A glutamate on the face of a helix, with a second glutamate beside it and a lysine one turn further on, marked the site studied here. The target was a transcriptional regulatory protein from Eubacteriales, possibly a single domain of it, and the binder was a nanobody. Every structure and every effect on binding described below was predicted by computation rather than measured.

Target sequence: MKKTVGFECRTLSNLIKRKVDGINAEKDLEGLTASQGRILGFLNARGDEVCYQKDVEEHFNCRRSTMTEMLKLMEQNGFIERKNAPHDQRLKMLTLTDKGRLVLEETLKTFDGVEKDMLEGISDEDLETFFAVIDKCKQNLLK

Starting nanobody sequence: DVQLVESGGGLVQPGGSLRLSCAASESNISSRILAWYRQGPGEQRELVAVIGTTDSTYYADSVKGRFTISRDNAKNMVYLLMSNLRPEDTAVYYCNRWNKQPWGQGTQVTVSS

The two are predicted to dock like this:
């Protein structure tokens, strides 16, 4: 059977996801959805920059009602705080809590561990070639 | 299933210190997020401190700066060092996996003159 880039990439992605989910479940993190994790990462990457709910809606291309439901759950779990902006009650300011930072750190450790395991026995040279080939494939698809 | 047994509680004067211990009976805790909770008289149980698998910590605002959570993975132990204790710290303290049940019997801490 002939190998294809698309199938192999999808298969690898599914394997990575299954490993990550398994490890997070062992840490009692199975209640954190992938979307919630991405939001925590987004807030963390902004550092001290003010983040509004509309910024998250735009970044993830998500409907306001869906985002509001997700953020309420994250607030209830103590991962974020939501406050009205001082000059516009319709704007919700989002900040990452210390608990949210701890949860994000655990998730990132899981990703780093899976990455290390996946690359066992792969030389730096082979990995650089792999990234170069992937980049070229992406460029060809953007034409 | 991991069973966790709390110890080290007692009667202490305001301003005093106590160190609580939590022993895991069966499994390696190095891959677990672990926490201390407390429940005061007539109150709901509240989260006090959390220690992650990276040894990063979280503390409730009411105890930040006074309590320290730590762990010894080789001994399967989790600790809570409580300093500058106040009467409002009076509670039964529980150690558990983060957000998991069932709860053990806990250890009573009473801060009174």
């Amino acid at each position: 059977m002939k190998k294809t880039v698309g199938f192999e990439c999808r298969t690898l992605s599914n394997l990575i996801k299954r490993k990550v989910d398994g490890i997070n479940a062992e840490k009692d993190l199975e209640g954190l959805t992938a979307s919630q994790g991405r939001i925590l990462g987004f807030l963390n990457a902004r550092g001290d920059e003010v983040c509004y709910q509309k910024d998250v809606e735009e970044h993830f291309n998500c409907r306001r009602s869906t985002m509001t439901e997700m953020l309420k759950l994250m607030e209830q779990n103590g991962f974020i705080e939501r406050k009205n902006a001082p000059h516009d009650q319709r704007l919700k300011m989002l900040t990452l809590t210390d608990k949210g930072r701890l949860v994000l750190e655990e998730t990132l450790k899981t990703f780093d561990g899976v990455e290390k395991d996946m690359l066992e026995g792969i030389s730096d040279e082979d990995l650089e070639t792999f990234f170069a080939v992937i980049d070229k494939c992406k460029q060809n698809l953007l034409k | 299933d991991v069973q966790l047994v709390e110890s080290g509680g007692g009667l202490v004067q305001p301003g005093g210190s106590l160190r609580l211990s939590c022993a895991a009976s069966e499994s390696n805790i190095s891959s677990r997020i672990l926490a201390w909770y407390r429940q005061g008289p007539g109150e709901q149980r509240e989260l006090v401190a959390v220690i992650g698998t990276t040894d990063s910590t979280y503390y409730a605002d009411s105890v930040k700066g006074r309590f320290t959570i730590s762990r010894d993975n080789a001994k399967n132990m989790v600790y809570l060092l409580m300093s500058n204790l106040r009467p409002e710290d009076t509670a039964v303290y529980y150690c558990n996996r983060w957000n998991k049940q069932p709860w053990g019997q806990g250890t009573q801490v009473t801060v009174s003159s």

Residues are numbered sequentially along each chain, without an antibody numbering scheme. On the target, the glutamate was Glu106 and its neighbors were Glu105 and Lys109. The same helix carried Asp98, Lys99, Leu102 and Val103, and a second stretch, Glu26 to Glu30, passed from a helix into a loop.

In the starting model, the nanobody's CDR2 lay along the Glu106 helix, making hydrogen bonds through Thr53, Thr54 and Ser56. Ile33 of CDR1 and Trp98 of CDR3 bridged the two stretches, while Arg97 and Lys100 of CDR3 paired with the target's Asp28. All substitutions were made in the nanobody, each time on the running best, which was initially the starting design.

The first trial changed Ser56 to Lys in CDR2 and Lys100 to Thr in CDR3, and predicted affinity stayed about level. Position 56 gave up a hydrogen bond to the target's Glu105, and the longer lysine lay against Arg101, Leu102 and Glu105 instead. Thr100 lost the salt bridges to the target's Asp28 and Glu30. Either these polar contacts were worth little or the new packing made up for them. The running best was unchanged.

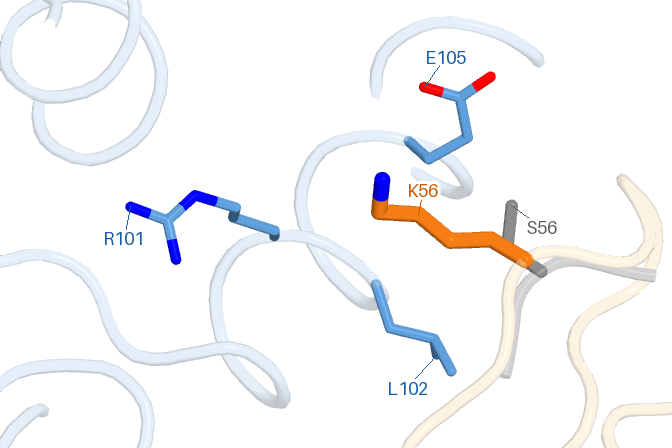
Ser56 to Lys beside the target's Arg101, Leu102 and Glu105, with the old side chain in gray, the new one in orange and target residues in blue. Dashes in these pictures mark polar contacts in a single prediction; the text counts only contacts that most of the models share.

In the second trial, Thr54 to Asn and Lys100 to Arg, predicted affinity fell. Arg100 preserved the salt bridges to the target's Asp28 and Glu30. In CDR2, however, Thr54 had hydrogen-bonded to the target's Glu105 and rested against Lys109, whereas asparagine only grazed the helix. Position 54 was thus the likelier source of the loss, and neither substitution was kept.

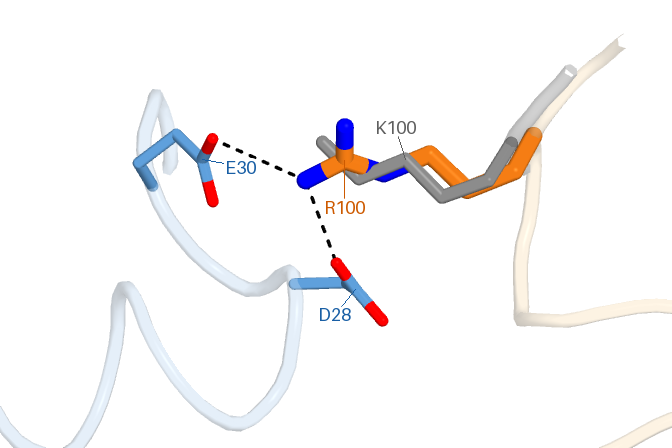
Lys100 to Arg with the target's Asp28 and Glu30.

Thr53 to Ile and Thr54 to Ser came third, and predicted affinity fell sharply. The variant could not be placed reliably on the target, so only the old contacts offered clues. Thr53 had hydrogen-bonded to the target's Glu106 and Lys109 through both backbone and side chain. Isoleucine has no hydroxyl to continue the side-chain bonds, while serine at 54 retains its hydroxyl but lacks threonine's methyl group. Either could have loosened CDR2, and the pair was discarded.

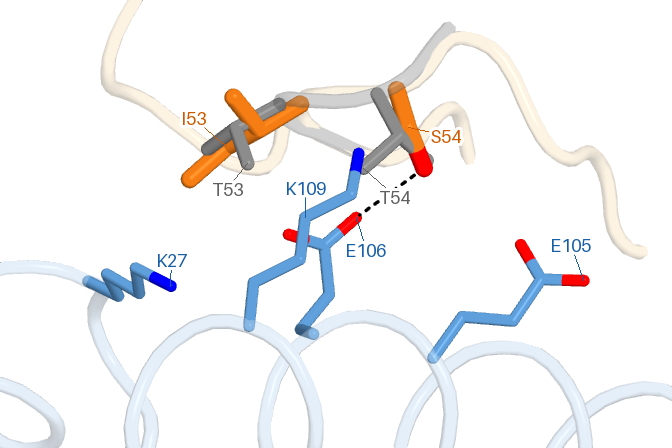
Thr53 to Ile and Thr54 to Ser near the target's Lys27, Glu105, Glu106 and Lys109.

The fourth trial combined Ile33 to Tyr with Thr54 to Ser and produced a large fall in predicted affinity. Again no dependable complex emerged. Ile33 had nestled against the target's Lys27, Leu29 and Glu106, where a long aromatic side chain may not have fitted. Because Ser54 was shared with the previous trial, the tyrosine could not be blamed alone. The starting design remained the running best.

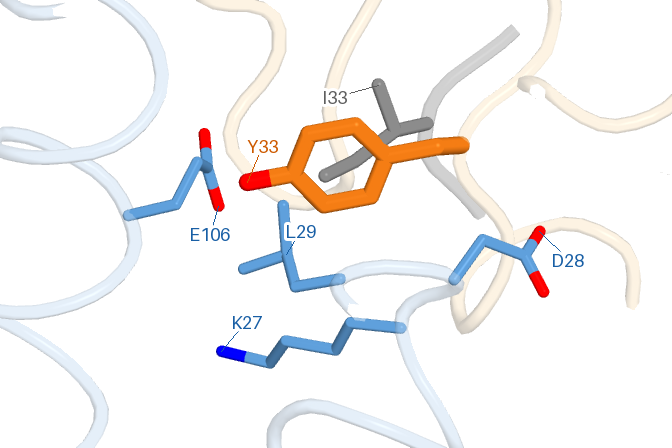
Ile33 to Tyr among the target's Lys27, Asp28, Leu29 and Glu106.

With Ser56 to Gly and Arg97 to Tyr, the fifth trial left predicted affinity essentially unchanged. Glycine removed the hydrogen bond to the target's Glu105, and tyrosine replaced the salt bridge to Asp28 with a glancing contact. Neither interaction appeared essential, perhaps because polar groups near the surface can be satisfied almost as well by water. The variant was not adopted.

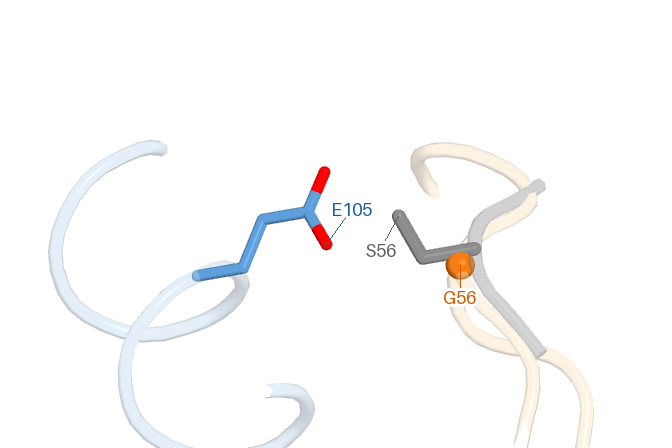
Ser56 to Gly beside the target's Glu105.

The sixth trial made three substitutions, Ser31 to Gly, Gly52 to Ser and Tyr58 to Gly, and predicted affinity fell steeply. The binding mode became uncertain. Ser31, in CDR1, had only skimmed the target, but the ring of Tyr58, in CDR2, had covered the target's Asp98 and Lys99, and glycine left nothing in its place. Ser52 also added bulk close to the target's Leu102 and Glu106. These effects could not be separated, and all three substitutions were dropped.

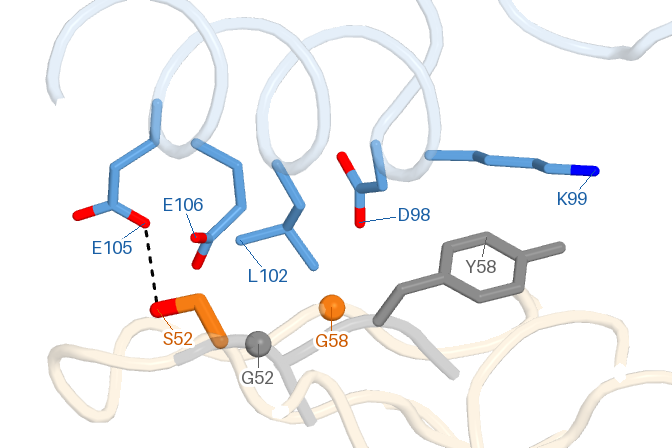
Tyr58 to Gly and Gly52 to Ser along the target's Asp98, Lys99, Leu102, Glu105 and Glu106.

Gly52 to Met and Thr57 to Ser, in the seventh trial, lowered predicted affinity. Both original CDR2 residues had made only faint contact near the target's Leu102, and the variant gave no trustworthy model. A glycine can matter by leaving room or by permitting an unusual backbone bend, and methionine might have interfered with either role. This pair was also set aside.

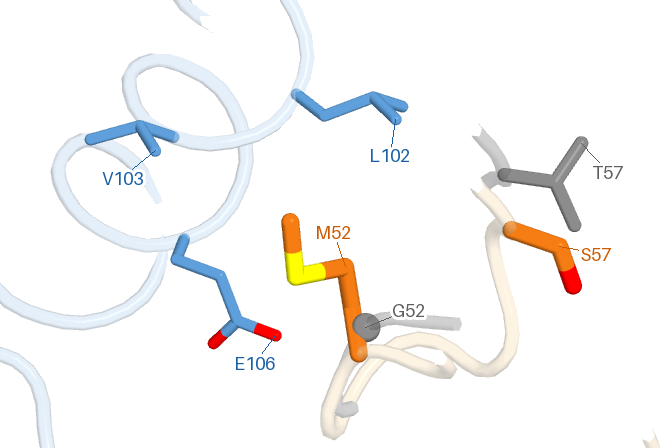
Gly52 to Met and Thr57 to Ser near the target's Leu102, Val103 and Glu106.

The eighth trial paired Gly52 to Ser with Arg97 to Ile, and predicted affinity fell a long way. No clear binding position was found. Isoleucine could not sustain the salt bridge to the target's Asp28, but the fifth trial had lost that bridge without evident cost. Suspicion therefore leaned toward position 52, although a branched residue at 97 might have caused trouble of its own. The running best stood.

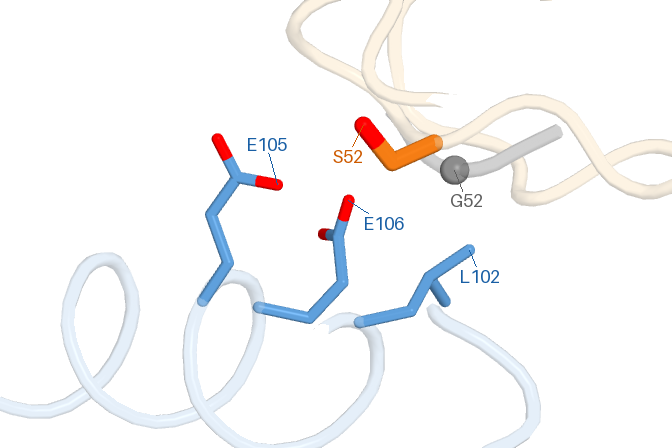
Gly52 to Ser beside the target's Leu102, Glu105 and Glu106.

In the ninth trial, Ile33 to Trp and Trp98 to Tyr brought a large fall in predicted affinity. The modelled complex was unreliable. Both original residues had touched the target's Leu29, and the nanobody's Trp98 had also leaned on Lys99 and Val103. Enlarging one while shrinking the other plausibly spoiled the fit of this largely nonpolar patch, and the variant was abandoned.

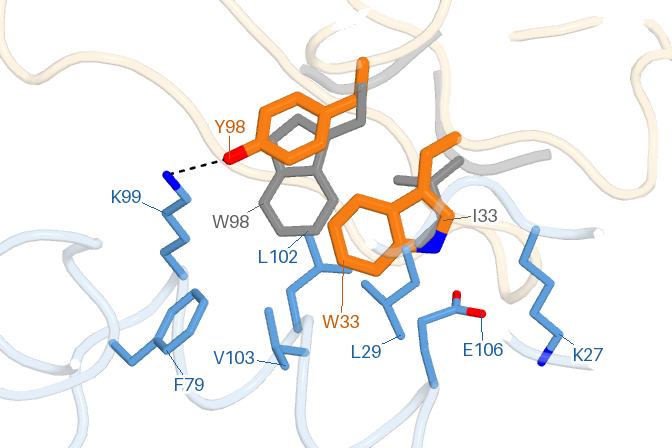
Ile33 to Trp and Trp98 to Tyr with the target's Lys27, Leu29, Phe79, Lys99, Leu102, Val103 and Glu106.

The tenth trial introduced Ile33 to Phe, Ser56 to Tyr and Arg97 to Glu, and predicted affinity fell heavily. The new contacts could not be established. Another aromatic ring had replaced the compact isoleucine, a bulky residue had replaced the serine bonded to the target's Glu105, and a negative charge now occupied the position facing Asp28. Crowding and charge repulsion were both reasonable explanations. Nothing was carried forward.

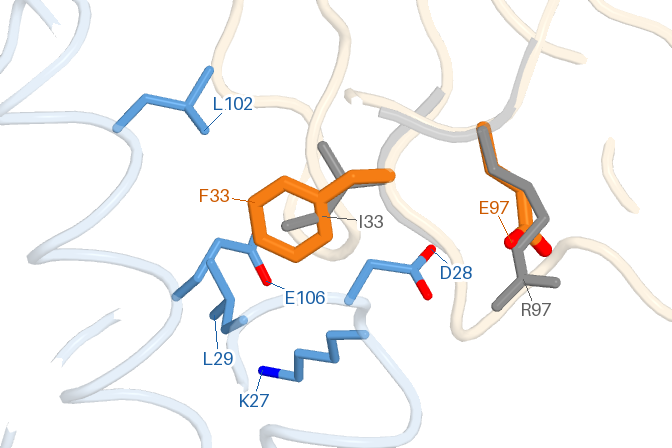
Ile33 to Phe and Arg97 to Glu, with the variant laid onto the earlier design's pose, near the target's Lys27, Asp28, Leu29, Leu102 and Glu106.

The eleventh trial made Arg32 to Tyr, Asp55 to Gly and Ser56 to Tyr, and predicted affinity rose. Position 32, in CDR1, lost its hydrogen bond to the backbone of the target's Glu26. Tyr56 traded its hydrogen bond for packing against the target's Arg101, Leu102 and Glu105, and the nanobody's Trp98 gained contact with Leu102. Position 55 had no stable contact before or after, although glycine may have eased the CDR2 turn or removed an unfavorable charge near the acidic helix. No single substitution could be credited, and all three entered the running best.

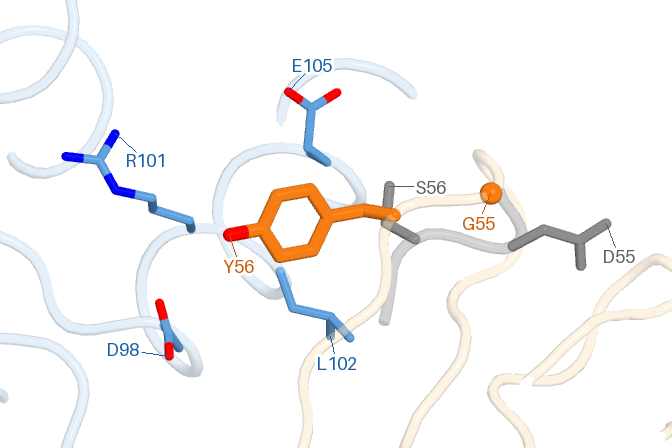
Ser56 to Tyr and Asp55 to Gly near the target's Asp98, Arg101, Leu102 and Glu105.

Predicted affinity rose in the twelfth trial, which changed Asn28 to Ser and Tyr58 to Phe. The nanobody's position 28, in CDR1, stayed clear of the target. Phe58 covered the target's Asp98, Lys99 and Leu102 just as tyrosine had in the running best, so the hydroxyl seemed dispensable. Elsewhere, Thr54 gained a backbone hydrogen bond to the target's Glu106, while Ile33 and Trp98 drew away from Leu102. A small resettling of the nanobody may have helped, but the contacts gave no firm explanation. This variant became the running best.

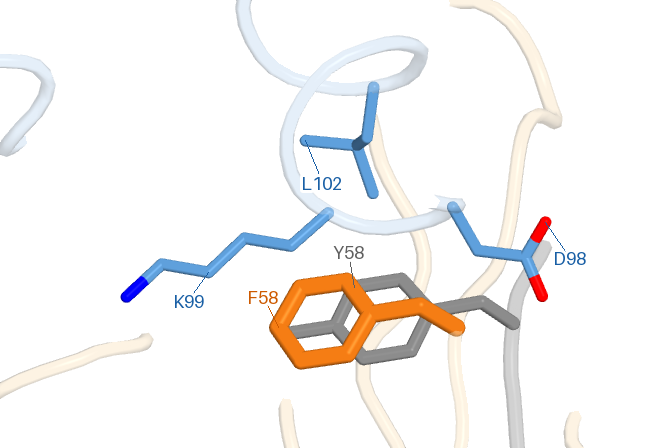
Tyr58 to Phe against the target's Asp98, Lys99 and Leu102.

The thirteenth trial changed Tyr32 to Phe and returned Tyr56 to Ser, and predicted affinity rose. Either ring at 32 merely brushed the target's Glu26. Ser56 recovered its hydrogen bond to the target's Glu105 and still touched Leu102. Thr54 also regained a hydrogen bond to Glu105, while losing its packing against Lys109. Two small hydroxyl residues may have suited that carboxylate well, and the result cast doubt on Tyr56 as the cause of the earlier gain. Both substitutions were retained.

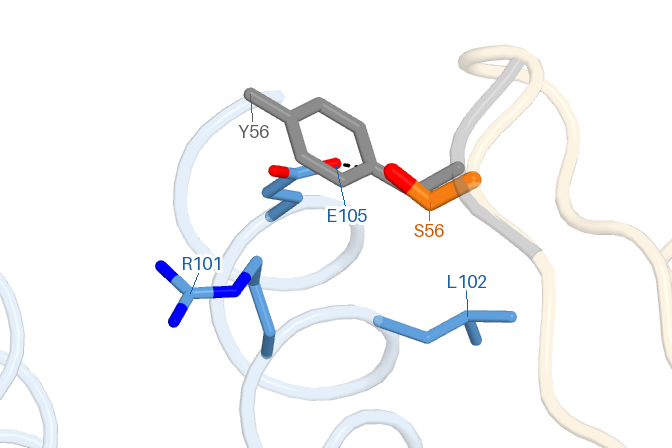
Tyr56 to Ser beside the target's Arg101, Leu102 and Glu105.

Val50 to Leu and Ile51 to Val made up the fourteenth trial, in which predicted affinity fell. Leu50 made only slight contact with the target's Lys99 and Leu102, and Val51 lost even a faint touch on Leu102. Although Ile33 regained that leucine, Phe58 lost it, and the backbone hydrogen bond from Thr54 to the target's Glu106 disappeared. Reshaping the base of CDR2 had apparently shifted the loop. The running best was kept.

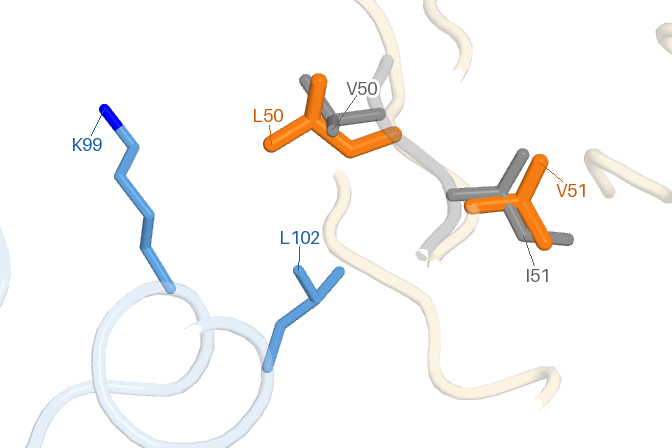
Val50 to Leu and Ile51 to Val near the target's Lys99 and Leu102.

In the fifteenth trial, Thr54 to Ala and Phe58 to Tyr, predicted affinity fell. Alanine lost threonine's hydrogen bonds to the target's Glu105 and Glu106, along with its packing on Glu105. Tyr58 still covered the target's Asp98 and Lys99 but no longer Leu102. The nanobody's Val50 settled against Leu102, and its framework Lys64 formed a salt bridge with Asp98, but these gains evidently did not compensate. Neither substitution was adopted.

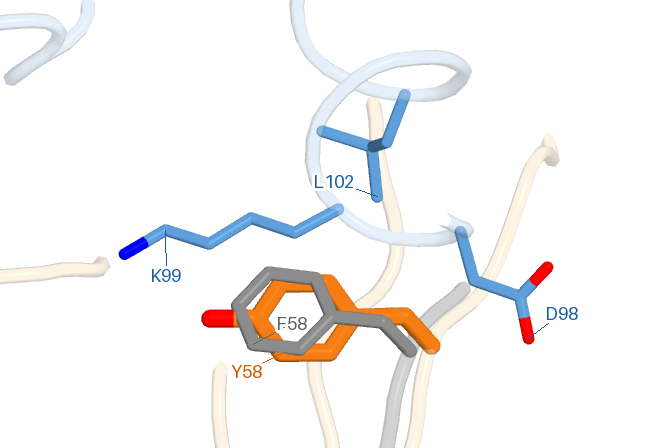
Phe58 to Tyr with the target's Asp98, Lys99 and Leu102.

The sixteenth trial changed Gly52 to Ala, Thr53 to Ser and Ser56 to Lys, and predicted affinity fell sharply. No convincing complex was obtained. Lys56 had been tolerated in the first trial, which pointed toward the other two substitutions. Adding a methyl group at 52 or removing one at 53 may have disturbed the close approach to the target's Glu106 and Lys109. The variant was rejected.

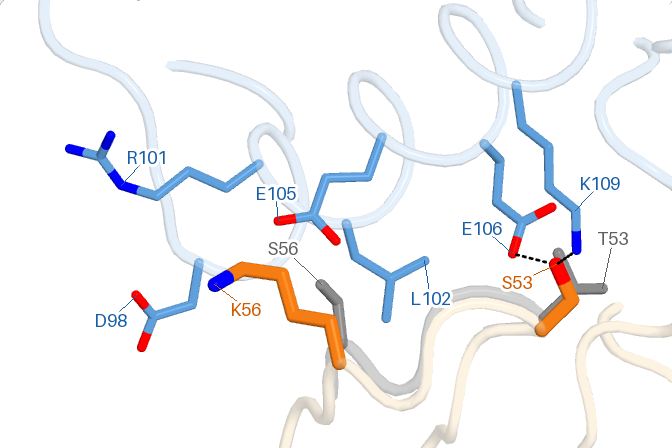
Thr53 to Ser and Ser56 to Lys along the target's Asp98, Arg101, Leu102, Glu105, Glu106 and Lys109.

The best design overall came from the thirteenth trial. It differed from the start by Asn28 to Ser, Arg32 to Phe, Asp55 to Gly and Tyr58 to Phe. Its predicted affinity was far higher, although the modelled interface was only moderately certain.

Final nanobody sequence: DVQLVESGGGLVQPGGSLRLSCAASESSISSFILAWYRQGPGEQRELVAVIGTTGSTFYADSVKGRFTISRDNAKNMVYLLMSNLRPEDTAVYYCNRWNKQPWGQGTQVTVSS

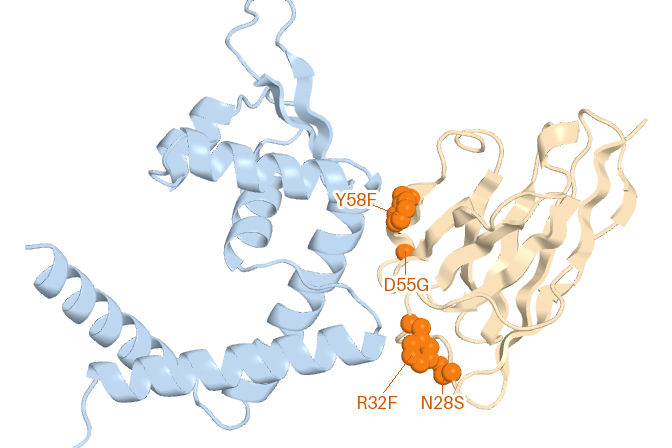
The final complex, with the target in pale blue, the nanobody in pale orange and side chains that differ from the start as orange spheres.

For this target, the predictions favored a CDR2 fitted closely to the helix, with threonines at 53 and 54 hydrogen-bonding to the target's Glu105, Glu106 and Lys109, and glycine at 52. Serine at 56 added a bond to Glu105, though that position accepted varied side chains. The nonpolar contacts favored Phe58 over the target's Asp98, Lys99 and Leu102, a compact Ile33 against Leu29 and Glu106, and Trp98 against Lys99 and Val103. The nanobody's Arg97 and Lys100 complemented the target's Asp28, but each could be replaced in at least one variant with little predicted change.

Since substitutions were always tested in groups, the cautions remained inferences. The predictions argued against any side chain at 52, replacement of either threonine, an aromatic ring at 33, loss of the ring at 58, reshaping of positions 50 and 51, and probably a negative charge facing the target's Asp28.